The starting design is an antibody Fv set against the helices of a DNA-binding PadR family transcriptional regulator from Streptosporangiales.

Target sequence: MTDQMLSVLSVLLVCAGSEKGRYGQAIAAATALRTGTVYPILIRFERAGWVTSRWEERDDPSESRDSGALRKYYKLTPEGRERARDALTRREEELAKAVSSLRLVLPPGSVLGQ

Starting design: VH: QVQLVQSGAEVKKPGSSVKVSCKASGGSIYNSVISWVRQAPGQGLEWMGWIIIILDSENYAQKFQGRVIITADESSNTAYMELNSLKSEDTAVYYCAKQEIPFKFHPRNPDPDNFDIWGQGTMVTVSS VL: DIVLTQTPLSLPVSLGDQASISCRSSQSSRDLGLFYNLHWYLQKPGQSPKLLIYKASFRASGVPDRFSGSGSGTDFTLKISRVEAEDLGVYFCSQKDYQGKATFGAGTKLELK

All structures and binding effects here come from computational prediction, not laboratory measurement. Numbering runs sequentially along each chain, without an antibody scheme.

Heavy-chain W50, I54, L55 and F103 cover a largely nonpolar patch of target S10, V11, V14, A29 and A30. Light-chain Y98 rests against target L13 and R85, while light-chain R30, F35 and F58 meet target E93, A96 and V99.

## Candidate 1

What happens with heavy-chain P107A and light-chain L32Y?

Predicted affinity increases, making this the running best. Light-chain Y32 reaches target L95, V99 and L112, where leucine had no stable contact. Heavy-chain position 107 makes none either way, but the pose shifts, bringing neighbouring H106 against target D3 and Q4. Light-chain R30 loses its salt bridge to target E93.

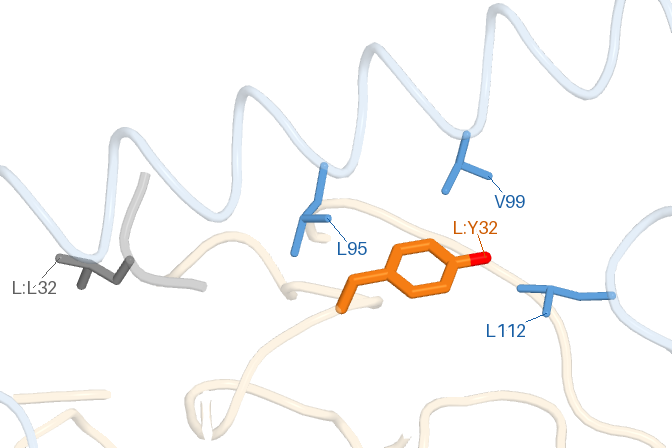
Light-chain L32Y near target L95, V99 and L112, with the old binder overlaid on the new pose, the old side chain gray, the new orange and target residues blue. The close-ups each come from a single predicted structure, whose polar contacts are dashed; some don't hold up in repeat predictions, and the text doesn't count them.

## Candidate 2

Does light-chain S57R make a difference?

Predicted affinity holds steady, so the running best stays. Serine has no lasting contact here, and the longer, charged arginine only grazes nonpolar target V99.

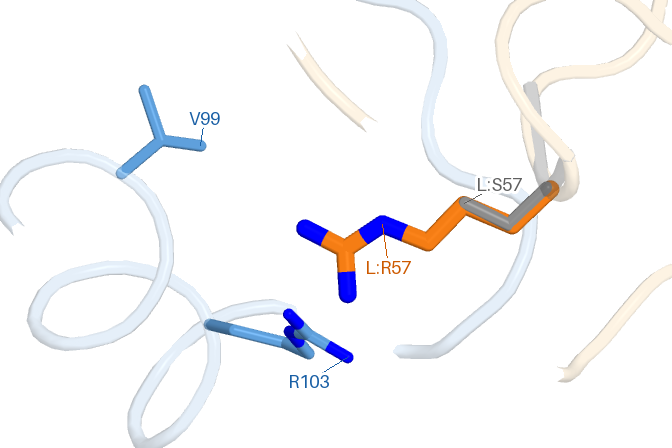
Light-chain S57R near target V99 and R103, overlaid on the new pose.

## Candidate 3

How does heavy-chain F103L fare with light-chain R30D and Y32T?

Predicted affinity decreases, and the swaps are dropped. Heavy-chain L103 keeps target S10 and V11 but loses phenylalanine's contacts with S7, V14, A30 and T31. Light-chain D30 replaces a salt bridge to target E92 with a like-charge encounter, and T32 gives up tyrosine's packing. Lost coverage and repulsion could both contribute.

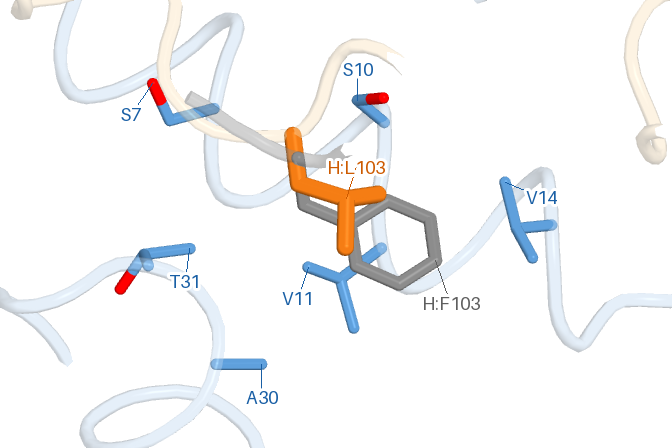
Heavy-chain F103L among target S10, V11, V14 and A30.

## Candidate 4

What follows from heavy-chain I54W and L55E with light-chain F58M?

A large decrease in predicted affinity rules them out. Previously, heavy-chain I54 and L55 covered target V11, A26, A29 and A30, and light-chain F58 met target L112. The variant cannot be placed reliably, so its contacts are unknown.

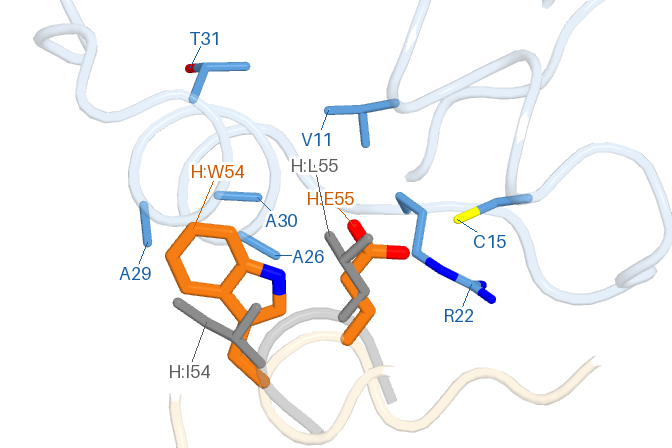
Heavy-chain L55E and I54W overlaid on the earlier pose, near target V11, A26, A29 and A30.

## Candidate 5

Does heavy-chain D56S matter?

Predicted affinity is essentially unchanged, and aspartate stays. Both residues merely brush target R22, suggesting that the negative charge contributes little.

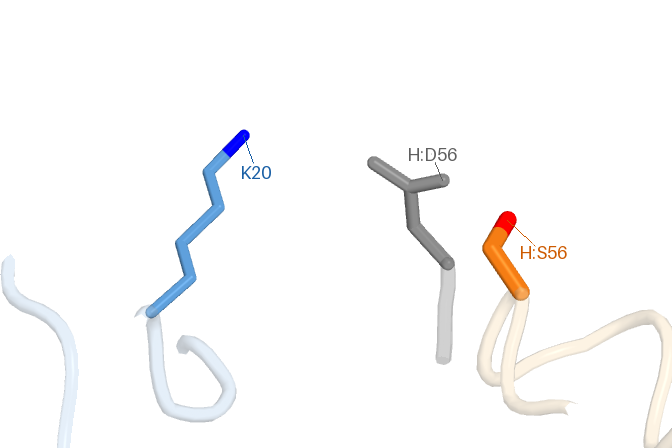
Heavy-chain D56S with target K20.

## Candidate 6

What does heavy-chain L55E do alone?

Predicted affinity decreases sharply, so leucine stays. It nestles against target V11, A26 and A30, with a backbone hydrogen bond to R22, whereas glutamate yields no dependable pose. Burying a charge among nonpolar residues is probably costly, and this swap could account for candidate 4 by itself.

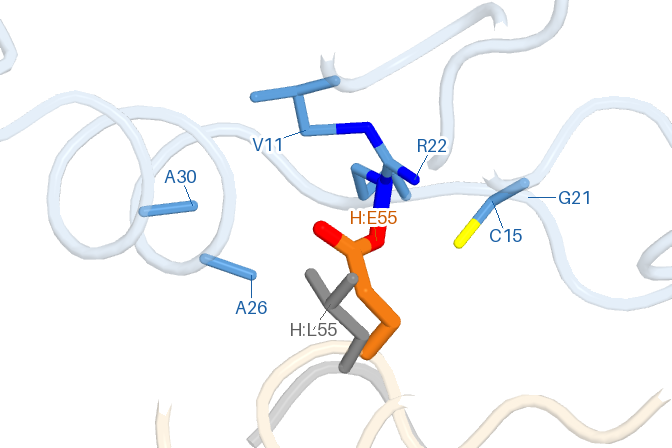
Heavy-chain L55E among target V11, R22, A26 and A30.

## Candidate 7

What if light-chain Y32L restores the original leucine?

Predicted affinity stays level, and the running best keeps tyrosine. Packing against target L95, V99 and L112 disappears without evident cost. This points to heavy-chain P107A as the likelier source of candidate 1's gain, perhaps because removing proline frees the loop's backbone.

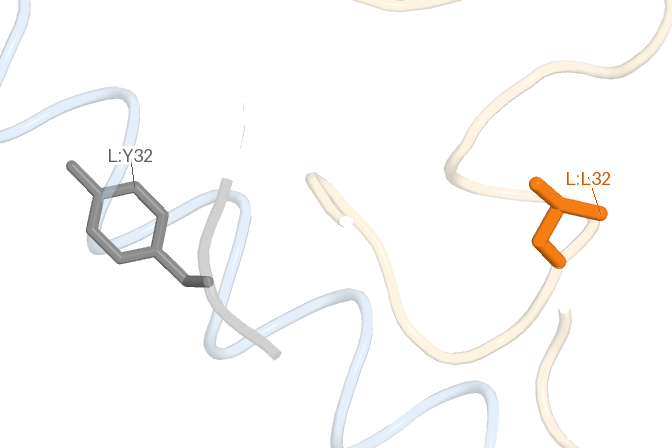
Light-chain Y32L overlaid on the new pose, with no target residue close enough to draw.

## Candidate 8

How does heavy-chain F105I fare?

Predicted affinity increases, and the swap joins the running best. Isoleucine retains target L6 and S7, including the backbone hydrogen bond to S7, and exchanges L88 for D3. Heavy-chain K104 also gains contact with target A32. The smaller, branched side chain may seat the loop better against the target's first helix.

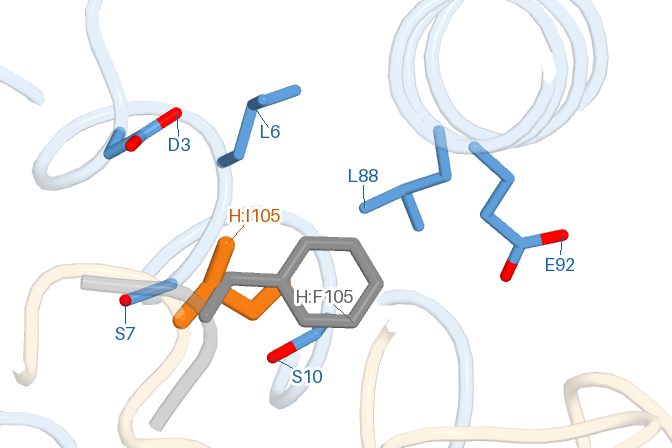
Heavy-chain F105I near target D3, L6, S7 and L88.

## Candidate 9

What comes of pairing heavy-chain H106D with light-chain Y32L?

The pair decreases predicted affinity and is discarded. Histidine lies against target D3, Q4, T31 and L33 and hydrogen-bonds to S7 and T31. Aspartate loses that network and puts negative charge beside target D3. Repulsion is a plausible cause, since light-chain position 32 only skims the target before and after.

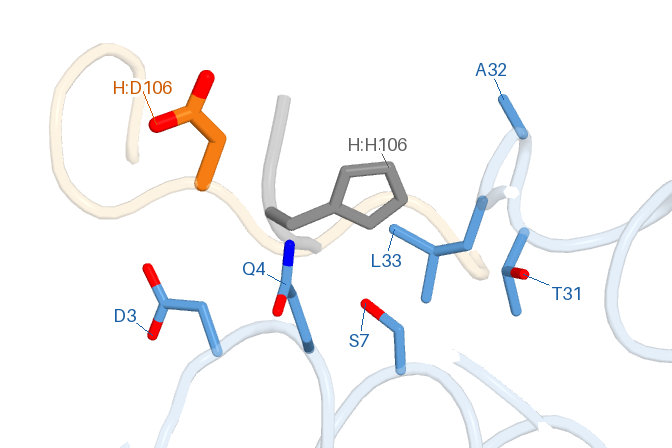
Heavy-chain H106D near target D3, Q4, S7 and T31.

## Candidate 10

What does the charge reversal heavy-chain K104E do?

Predicted affinity decreases greatly, so lysine remains. Its packing against target A32 gives way to a glancing contact with S7. The pose shifts, and heavy-chain I105 and H106 both leave target D3. An acidic residue here may unsettle the whole loop's placement.

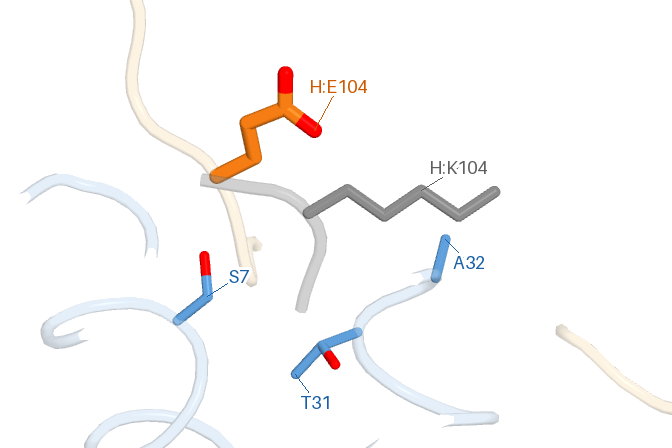
Heavy-chain K104E near target S7, T31 and A32.

## Candidate 11

How do heavy-chain D111E and light-chain L34F and G100L fare together?

Predicted affinity increases, and all three enter the running best. Heavy-chain E111 reaches target G113 and light-chain L100 reaches target V14, where their predecessors had no stable contacts. Light-chain Q99 also settles against V14, while light-chain F34 keeps leucine's partners, target S10 and L88. Fuller nonpolar coverage may help, though no single swap can be credited.

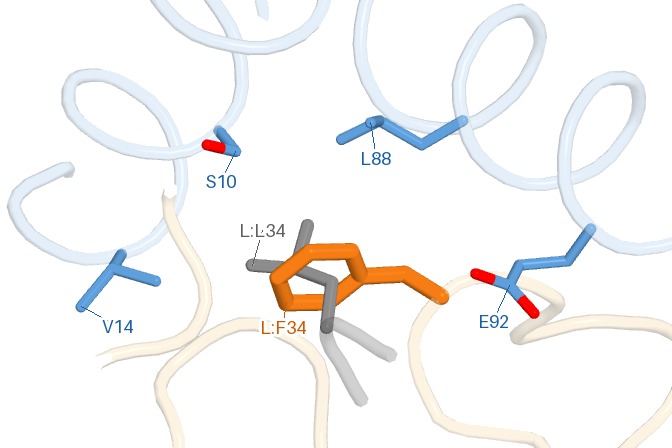
Light-chain L34F near target S10, V14 and L88, overlaid on the new pose.

## Candidate 12

What is the effect of light-chain Y32T and F58V?

Little changes in predicted affinity, and neither is kept. Light-chain position 32 remains marginal, while valine loses phenylalanine's contact with target V99. That packing appears dispensable.

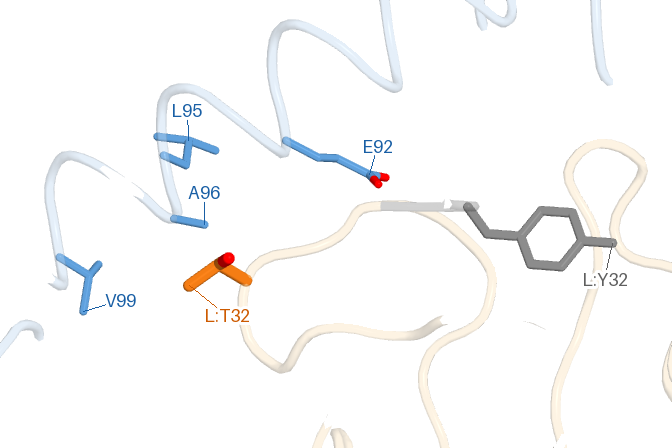
Light-chain Y32T near target E92, L95, A96 and V99, overlaid on the new pose.

## Candidate 13

What about heavy-chain N109H and E111Q with light-chain F58Y?

The running best stands, with predicted affinity about the same. Heavy-chain position 109 has no stable contact either way, heavy-chain Q111 loses target G113, and light-chain Y58 loses target V99. New contacts may compensate, including light-chain Y32 with target V99 and light-chain F34 with target R91.

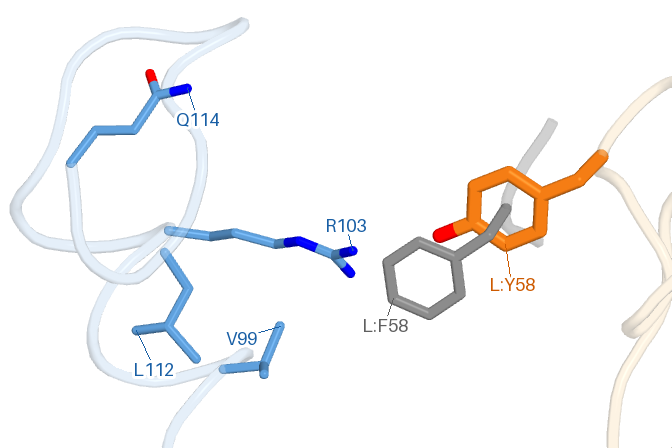
Light-chain F58Y near target V99, R103 and L112.

## Candidate 14

Do heavy-chain H106N and E111H with light-chain K55H change things?

Predicted affinity hardly moves, and none is adopted. Heavy-chain N106 loses histidine's network, heavy-chain H111 leaves target G113, and light-chain H55 loses a faint contact with target E92. Meanwhile, heavy-chain A107 gains a backbone hydrogen bond to target D3. That bond also appears in candidate 9, so the differing outcomes may reflect aspartate's charge more than histidine's absence.

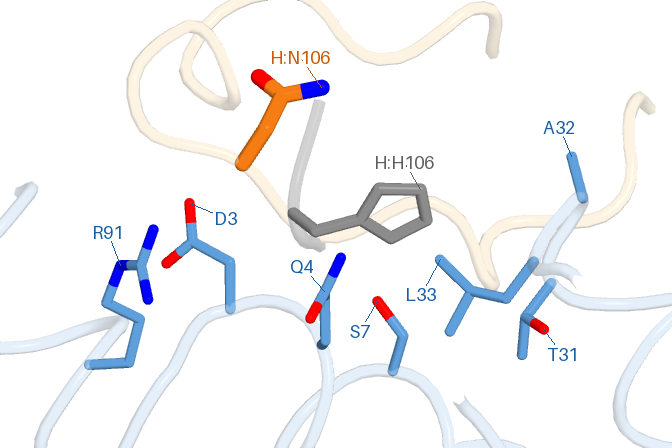
Heavy-chain H106N near target D3, S7, T31 and R91.

## Candidate 15

Where do heavy-chain I52T and light-chain Q99N lead?

Predicted affinity decreases steeply, and both are dropped. Heavy-chain T52 loses isoleucine's slight touch on target V14, while light-chain N99 only grazes L13 and V14, where glutamine packed against V14. The pose shifts. Uncovering this valine may matter, but such modest contact changes do not fully explain the drop.

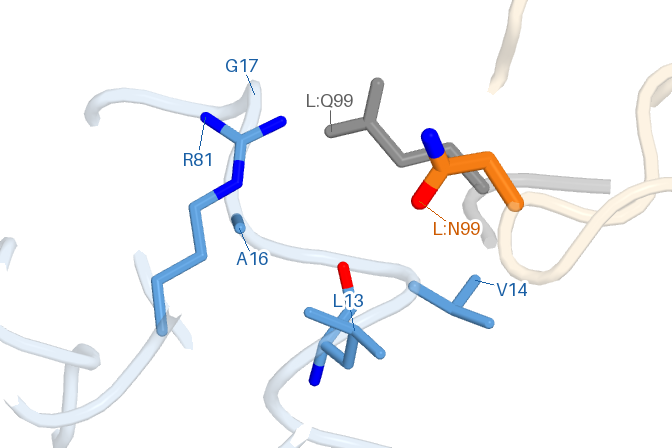
Light-chain Q99N near target L13, V14 and A16.

## Candidate 16

What results from heavy-chain N109G and light-chain F58L?

Predicted affinity is much the same, leaving the running best in place. Heavy-chain position 109 still lacks a steady partner. Light-chain L58 trades packing on target V99 for a brush with R103, again suggesting a tolerant position.

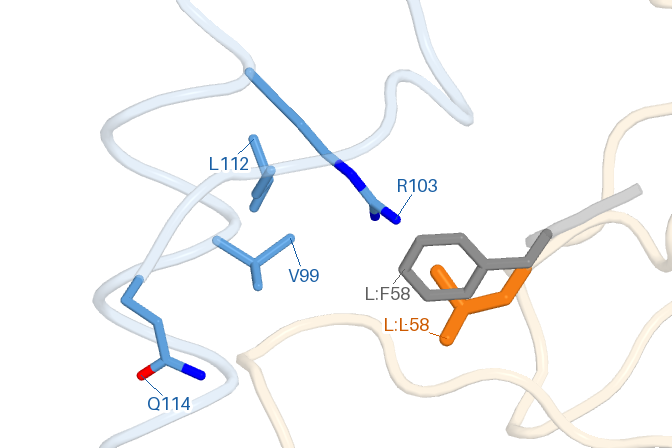
Light-chain F58L near target V99, R103 and L112.

## Candidate 17

How do heavy-chain I54L and L55I fare with light-chain F34G?

Together they decrease predicted affinity and are set aside. Heavy-chain L54 keeps target A29 and A30, while heavy-chain I55 trades target A30 for C15. Lacking a side chain, light-chain G34 loses target S10 and L88. The pose shifts, and heavy-chain I105 loses its hydrogen bond to target S7. The missing ring is a plausible cause, though not an isolated one.

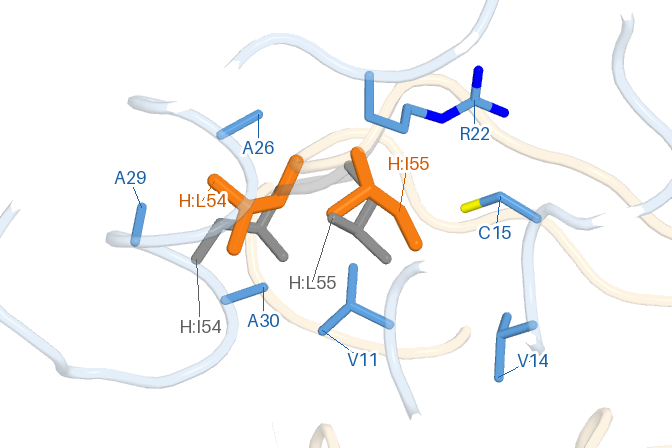
Heavy-chain L55I and I54L near target V11, C15, A29 and A30.

## What the predictions favor

The best design overall is candidate 11, with a large increase in predicted affinity over the start and a confidently modelled interface. It carries heavy-chain F105I, P107A and D111E and light-chain L32Y, L34F and G100L.

Final design: VH: QVQLVQSGAEVKKPGSSVKVSCKASGGSIYNSVISWVRQAPGQGLEWMGWIIIILDSENYAQKFQGRVIITADESSNTAYMELNSLKSEDTAVYYCAKQEIPFKIHARNPEPDNFDIWGQGTMVTVSS VL: DIVLTQTPLSLPVSLGDQASISCRSSQSSRDYGFFYNLHWYLQKPGQSPKLLIYKASFRASGVPDRFSGSGSGTDFTLKISRVEAEDLGVYFCSQKDYQLKATFGAGTKLELK

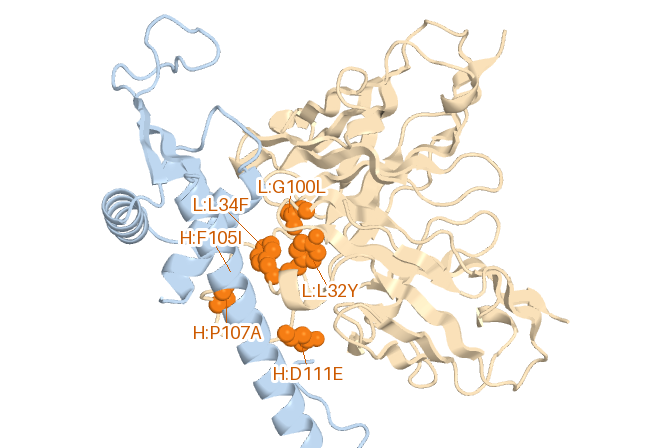
The final complex, with the target pale blue, the binder pale orange and side chains that differ from the start as orange spheres.

The predictions favor nonpolar coverage of target S10, V11, V14, A29 and A30, supplied by heavy-chain W50, I54, L55 and F103 and light-chain F34 and L100. They also favor keeping heavy-chain I52 and light-chain Q99 beside target V14, although these are only tested together.

Around target S7, the preferred heavy-chain loop has lysine at 104, isoleucine at 105, histidine or perhaps another neutral polar residue at 106, and probably alanine at 107. Light-chain positions 32 and 58 and heavy-chain 109 and 111 appear more forgiving.

The clearest thing to avoid is negative charge at heavy-chain 55 and 104, and probably 106. Shrinking the aromatic residues at heavy-chain 103 or light-chain 34 also looks unfavorable, though that evidence comes from combined swaps.